Side-chain requirements of an antibody Fv directed at a HicA family toxin

The target is a type II toxin-antitoxin system HicA family toxin from Chloroflexota, modelled with this sequence: MPRRYRPREVIRVLESMGWLQVRQESSHVTLQLPDGRNPVTVSLSRREVPPGTLSRIIRQAGLTSREFHRQALEIL

The starting antibody Fv has these variable domains: VH: QVQLQQWGAGLLKPSETLSLTCAVYGGSLKDHFLSWIRQPPGKGLEWIGEIFEDNDPNYNPSLKSRVTMSVDTSKNQFSLKVSSVTAADTAVYFCARDNGDHGGADVWGKGTTVTVSS VL: QSVLTQPPSASGTPGQRVSISCSGSSSGLGEYGVWWYQQLPGTAPKLLIFNNNKRPSGVPDRFSGSKSGTSASLAISGLRSEDEADYYCAALEADSNTDVFGTGTKVTVL

The two are predicted to dock like this:
Amino acid sequence: MPRRYRPREVIRVLESMGWLQVRQESSHVTLQLPDGRNPVTVSLSRREVPPGTLSRIIRQAGLTSREFHRQALEIL
Amino acid sequence: QVQLQQWGAGLLKPSETLSLTCAVYGGSLKDHFLSWIRQPPGKGLEWIGEIFEDNDPNYNPSLKSRVTMSVDTSKNQFSLKVSSVTAADTAVYFCARDNGDHGGADVWGKGTTVTVSS
Amino acid sequence: QSVLTQPPSASGTPGQRVSISCSGSSSGLGEYGVWWYQQLPGTAPKLLIFNNNKRPSGVPDRFSGSKSGTSASLAISGLRSEDEADYYCAALEADSNTDVFGTGTKVTVL
């Protein structure tokens, strides 16, 4: 089963892959690539990101599950 | 080879609840988005919603108030309910499973024809 | 809810190239990838193109896709009679975070 991640861990993985934080509204942080593509929003309101939410973030980023988890292993 | 088999009642009266079930064979529903899509006669495809193994649904905003999806991981099945049906809900209903490498629905059920009478 | 607009029909003779457009708003097509589905008469849809221009295993290379800004295109080169089908683009709608299908294009082989 995939490892569970804290919201800021997800943000760190995305940043390591080139995403930039571009705004925060309340507990929601929006990141996107420098050209504005593949925006994703990560909520800071929970201790762990739910599995379905994580899978949606990975899909929005245009990443495979394997790519995301491999990068997470490298930097976390 | 992954296959989806779907079933449910095909003839309903207005105000009844549509209930469909889809089972995954030759693979797992885990780690996949599971979706329902419908197609009224002679018309295009309409995405109804998707759900993940943790029972975390996401619905078409125009249908959200009447739609419930659920997952039963122990049976490798997922389901759709549409409450308060009308003639506008007459369609072929498809279940589908996505591919994490493609991000799109690459395995589909054969469809269930649902007719809502007057 | 955003609409992905396609021409209602397109046609060609065997061997020709047919292109199908898909147009959306920035929230419909501007931010994420586009997918294409083929639906042969009386059957469930089949994934034809994913993430703008990639083909699943088993899809011939005469099917190709592209996306630029808020527009996407599916091209069928070397048109064959078995390509007579309905074609739908699909995308993740950014404002609602939900999937949307295009209006559909019926391809006729003359």

The site comprises the target's Pro51–Gln60 helix, the following Gly62–Arg66 stretch and a Gly36–Pro39 loop. Initially, heavy-chain Phe33 and Phe52 lie against the helix, heavy-chain Glu50 pairs with target Arg56 and Arg59, and CDR-L1 meets the loop. Numbering is sequential along each chain. Every structure and binding outcome here comes from computation rather than experiment, and each design is compared with the current lead, initially the starting Fv.

Heavy-chain Phe52→Ser makes predicted binding deteriorate sharply. The CDR-H2 phenylalanine covers target Pro51, Gly52 and Ser55, whereas the serine design cannot be placed reliably. A small polar group probably cannot replace a broad ring over this glycine-containing patch.

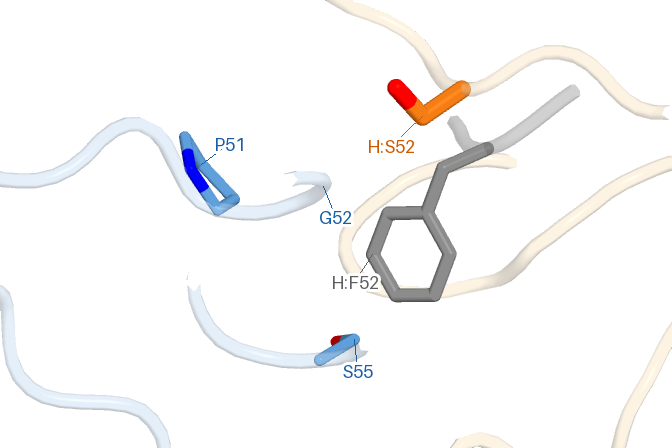
Heavy-chain Phe52→Ser, with the old side chain gray, the new one orange, and target Pro51, Gly52 and Ser55 blue. Each close-up shows one of several predicted models, with close polar atoms joined by dashes; a bond that most other predictions lack is treated as absent in the text.

With heavy-chain Asp56→Leu, the Fv is expected to rank far below the current lead. The CDR-H2 aspartate forms a salt bridge and a backbone hydrogen bond with target Arg56. Leucine yields no dependable complex, perhaps because its hydrophobic bulk suits this polar site poorly.

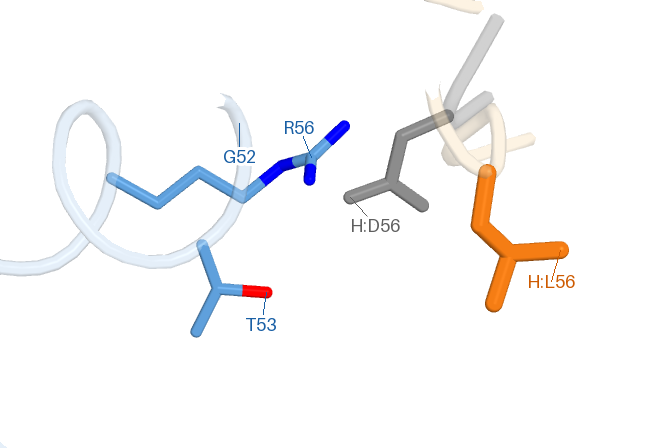
Heavy-chain Asp56→Leu, overlaid on the earlier pose beside target Gly52, Thr53 and Arg56.

Upon light-chain Tyr32→Thr, the complex is predicted to form far less readily. This CDR-L1 tyrosine rests against target Asn38, Pro39 and Gln60 and hydrogen-bonds to the Pro39 backbone. Threonine leaves the pose uncertain and is presumably too short to bridge loop and helix.

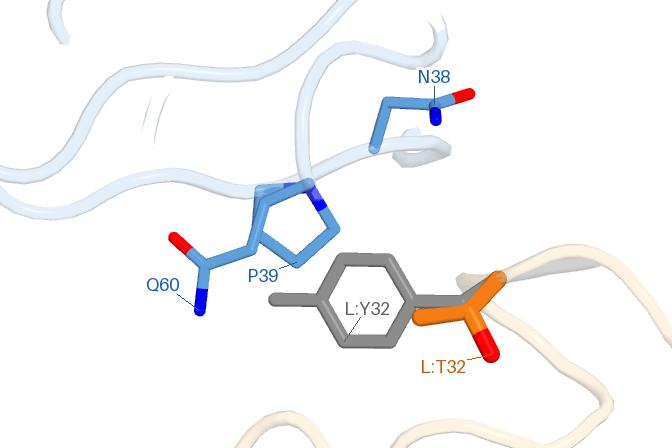
Light-chain Tyr32→Thr, overlaid on the earlier pose beside target Asn38, Pro39 and Gln60.

The computed result for heavy-chain Gly100→Ile is a loss in binding. The CDR-H3 glycine only grazes target Leu63 and Thr64, and the isoleucine design has no reliable pose. The loop may need glycine's small size or flexibility.

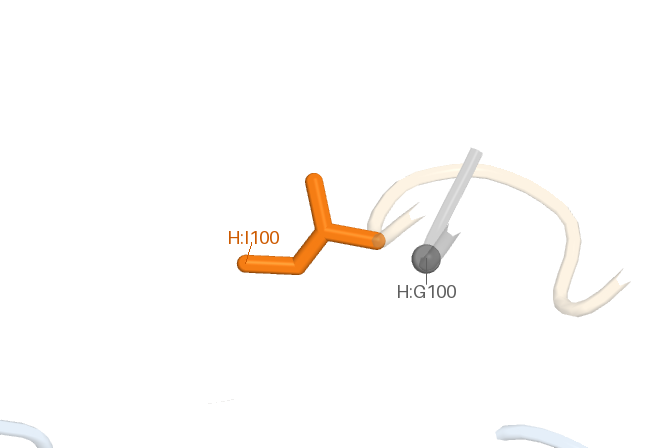
Heavy-chain Gly100→Ile, overlaid on the earlier pose, with no target residue near enough to draw.

Heavy-chain Asn58→Ala is predicted to strengthen binding, and this design becomes the current lead. Both residues make only marginal contact with target Arg56 from CDR-H2, so the contacts do not explain the gain.

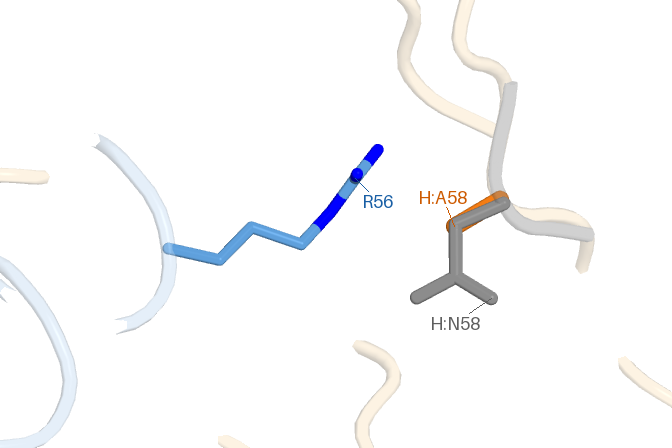
Heavy-chain Asn58→Ala beside target Arg56.

With heavy-chain Gly100→Tyr, modelled binding deteriorates. A glancing contact with target Ser65 becomes a backbone hydrogen bond, and light-chain Trp35 settles against target Arg59. These additions do not account for the loss, although the results for both isoleucine and tyrosine suggest that bulk is unwelcome here.

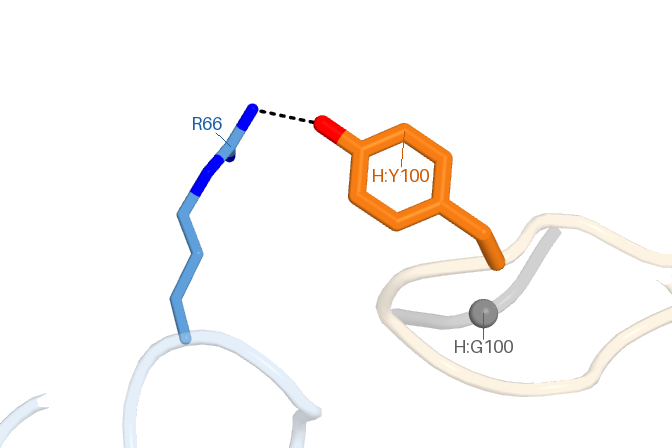
Heavy-chain Gly100→Tyr near target Arg66.

Light-chain Tyr32→Trp ranks far below the current lead in predicted binding. Tyrosine's contacts with target Asn38, Pro39 and Gln60 give way to an uncertain pose. Aromatic character alone seems insufficient, since tryptophan is larger and lacks the phenolic hydroxyl.

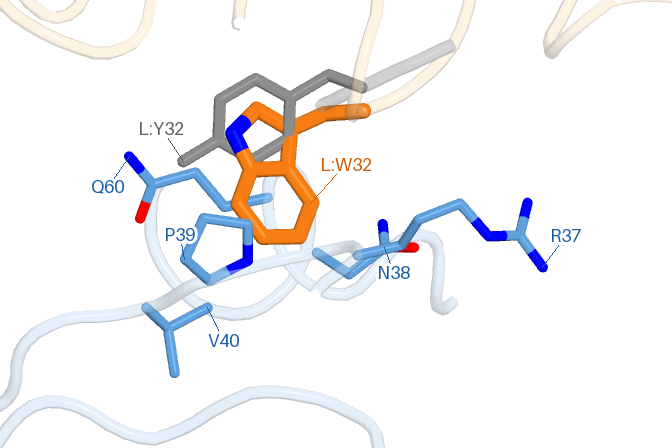
Light-chain Tyr32→Trp, overlaid on the earlier pose beside target Arg37 to Val40 and Gln60.

Upon light-chain Glu31→Ile, the complex is expected to form about as readily, and the lead stands. Both CDR-L1 residues lie against target Pro39 and share a main-chain hydrogen bond with target Asn38, interactions that need no charge. Light-chain Leu92 gains contact with target Arg59 without evident benefit.

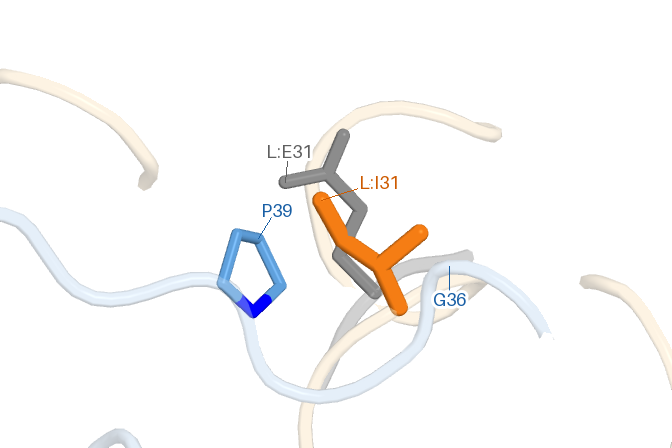
Light-chain Glu31→Ile beside target Gly36 and Pro39.

Light-chain Tyr32→Thr, now on the lead carrying heavy-chain Ala58, gives a large computed loss in binding. Again no trustworthy pose emerges, which supports the inference that tyrosine's packing and its hydrogen bond to target Pro39 help seat the light chain.

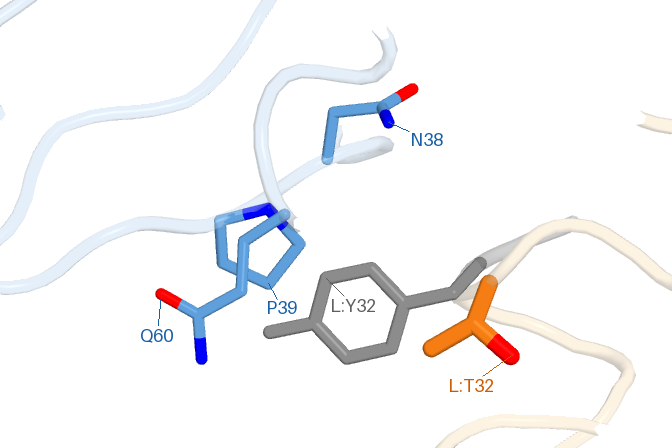
Light-chain Tyr32→Thr, superimposed on the earlier pose with target Asn38, Pro39 and Gln60.

Light-chain Asp99→Asn is predicted to tighten binding and is carried forward. The CDR-L3 aspartate has no persistent target contact, and asparagine merely brushes target Arg59. The larger change lies in CDR-H3, where heavy-chain Asp101 gains hydrogen bonds to the backbone of target Ser65 and Arg66. Removing the charge may therefore act indirectly, by letting the neighbouring loop settle.

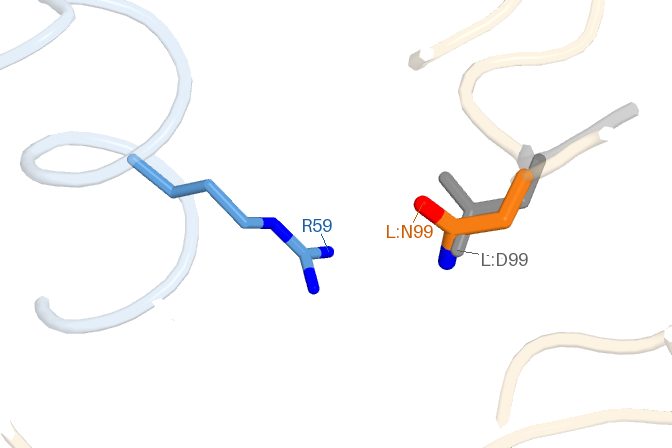
Light-chain Asp99→Asn near target Arg59.

When heavy-chain Gly103→Asp accompanies the reversion light-chain Asn99→Asp, predicted binding deteriorates greatly. Both positions lose their faint contact with target Arg59, and heavy-chain Asp103 instead skims target Thr64 in a shifted pose. Heavy-chain Asp101 loses its main-chain bond to target Ser65, while light-chain Trp35 and Leu92 leave target Arg59. Two added carboxylates may unsettle these loops, but their shares of the loss cannot be separated.

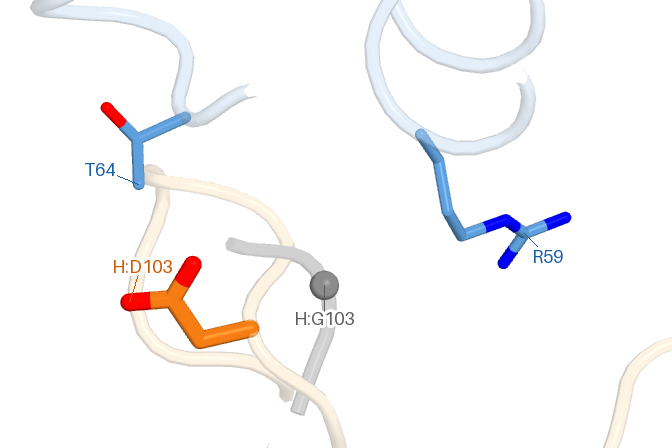
Heavy-chain Gly103→Asp near target Arg59 and Thr64.

With heavy-chain Pro57→Arg and light-chain Phe50→Tyr, the Fv ranks alongside the current lead in modelled binding, and neither mutation is kept. The two positions remain peripheral to target Arg56 and Thr64, respectively. Heavy-chain Asp56 trades its backbone bond to target Arg56 for contact with target Gly52, and heavy-chain Asp101 loses its packing against target Thr64.

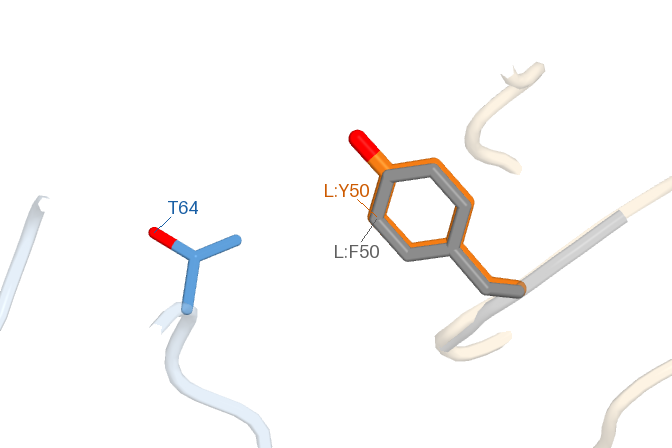
Light-chain Phe50→Tyr beside target Thr64.

Upon light-chain Asn51→Asp, the complex is predicted to form much less readily. The CDR-L2 asparagine sits against target Gly62 and hydrogen-bonds to its backbone, whereas aspartate holds no lasting contact. Heavy-chain Asp101 also loses its bonds to target Ser65 and Arg66. An amide can donate a hydrogen bond to a backbone carbonyl and a carboxylate cannot, which plausibly explains the difference.

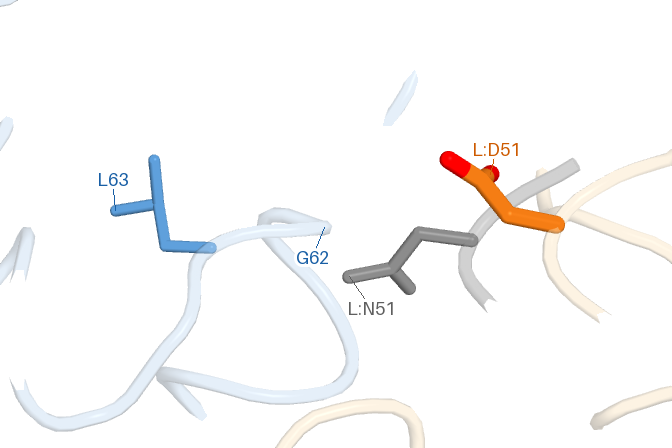
Light-chain Asn51→Asp beside target Gly62 and Leu63.

The design combining heavy-chain Pro57→Tyr with light-chain Glu31→Leu is expected to bind more tightly and becomes the current lead. The tyrosine remains marginal to target Arg56, and the leucine preserves the contacts with target Asn38 and Pro39. Heavy-chain Glu50 now packs against target Arg56, while heavy-chain Asp56 exchanges its backbone bond to that arginine for contact with target Gly52 and a hydrogen bond to the target Thr53 backbone. CDR-H2 may be better seated, but neither mutation can be credited alone.

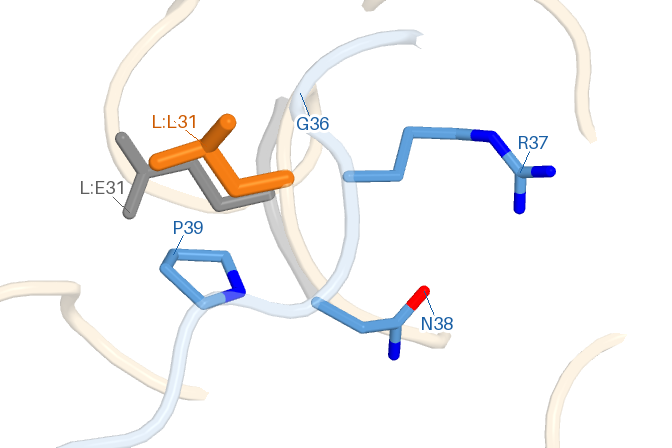
Light-chain Glu31→Leu beside target Gly36, Arg37, Asn38 and Pro39.

The computed result for heavy-chain Asp56→Asn is a large loss in binding. Aspartate's contacts with target Gly52, Thr53 and Arg56 give way to a slight touch on target Arg59. The pose shifts, and heavy-chain Glu50 also loses its salt bridge to target Arg56, so the disruption extends beyond the neutralised residue.

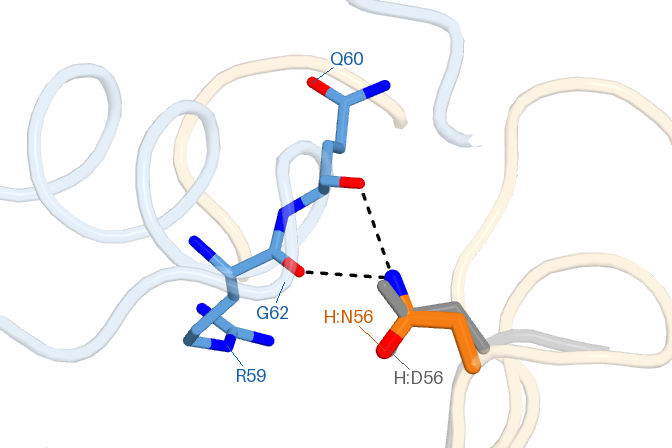
Heavy-chain Asp56→Asn near target Arg59, Gln60 and Gly62, with the old binder overlaid on the new pose.

Heavy-chain Gly103→Asp together with light-chain Tyr32→Thr is predicted to weaken binding severely. The Fv adopts a different pose, in which neither new residue engages the target consistently. Losing the tyrosine's hold on target Asn38, Pro39 and Gln60 could suffice, given the earlier designs, so the aspartate's effect remains unresolved.

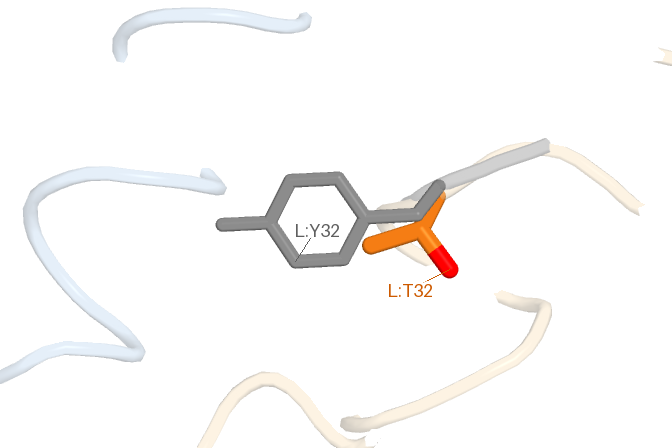
Light-chain Tyr32→Thr, with the old binder overlaid on the new pose and no target residue near enough to draw.

With heavy-chain Asp56→Thr, predicted binding holds steady and the lead is unchanged. Threonine keeps the contact with target Gly52 but not the salt bridge or hydrogen bond. Among other adjustments, heavy-chain Phe33 gains target Gly52 and loses target Arg59. Charge thus appears dispensable here. A compact, polar, β-branched residue may fit where leucine and asparagine do not, although the contacts do not settle why.

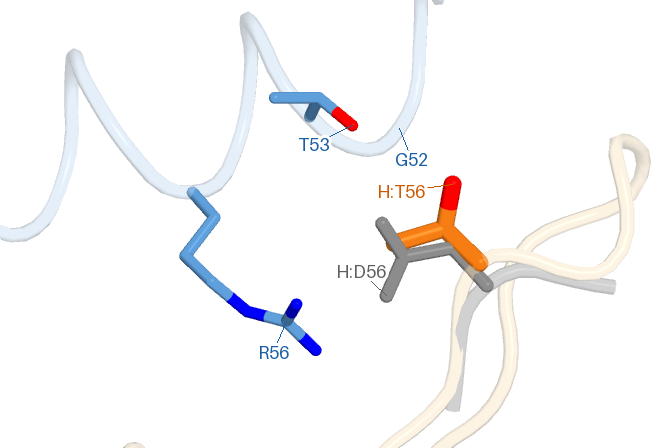
Heavy-chain Asp56→Thr beside target Gly52, Thr53 and Arg56.

Heavy-chain Lys30→Ile ranks level with the current lead in computed binding and is not retained. Neither CDR-H1 residue maintains contact with the target. Light-chain Asn97 loses its hydrogen bond to target Gln60 at no apparent cost.

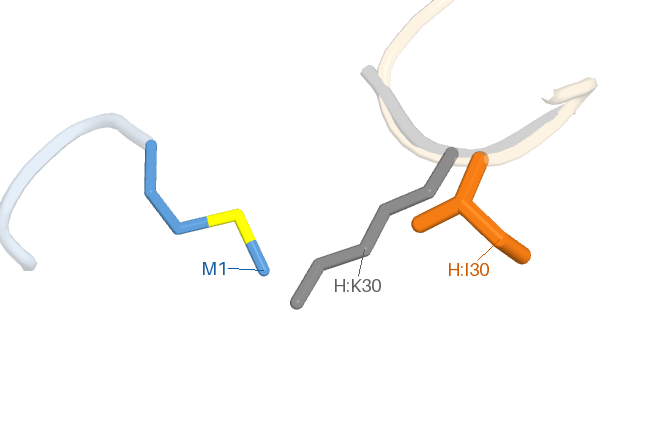
Heavy-chain Lys30→Ile near target Met1.

The best design overall carries heavy-chain Pro57→Tyr and Asn58→Ala with light-chain Glu31→Leu and Asp99→Asn. It is predicted to bind far better than the starting Fv, and its interface is modelled with confidence. Its sequence is: VH: QVQLQQWGAGLLKPSETLSLTCAVYGGSLKDHFLSWIRQPPGKGLEWIGEIFEDNDYAYNPSLKSRVTMSVDTSKNQFSLKVSSVTAADTAVYFCARDNGDHGGADVWGKGTTVTVSS VL: QSVLTQPPSASGTPGQRVSISCSGSSSGLGLYGVWWYQQLPGTAPKLLIFNNNKRPSGVPDRFSGSKSGTSASLAISGLRSEDEADYYCAALEADSNTNVFGTGTKVTVL

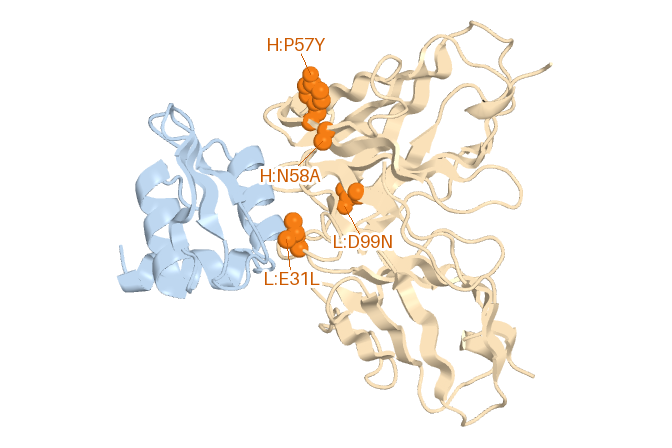
The final complex, with the target pale blue, the binder pale orange and the side chains that differ from the start as orange spheres.

Taken together, the predictions favor aromatic packing surrounded by well-placed polar groups. The clearest preferences are for phenylalanine at heavy-chain position 52, over target Pro51 and Gly52; tyrosine at light-chain position 32, between target Pro39 and Gln60; and asparagine at light-chain position 51, against target Gly62. Heavy-chain position 56 accepts aspartate or threonine. In the final model, heavy-chain Glu50 pairs with target Arg56 and Arg59, heavy-chain Phe33 and light-chain Trp35 and Leu92 surround the latter arginine, and heavy-chain Asp101 bonds to the backbone of target Ser65 and Arg66, although no mutation tests these binder residues directly.

At the periphery, the predictions favor alanine at heavy-chain position 58, a neutral amide at light-chain position 99, and heavy-chain Tyr57 paired with light-chain Leu31. They disfavor shrinking heavy-chain Phe52, replacing light-chain Tyr32 with threonine or tryptophan, adding bulk at heavy-chain Gly100, and placing leucine or asparagine at heavy-chain position 56. They also disfavor aspartate at light-chain positions 51 and 99, so the site's many arginines do not by themselves justify adding negative charge.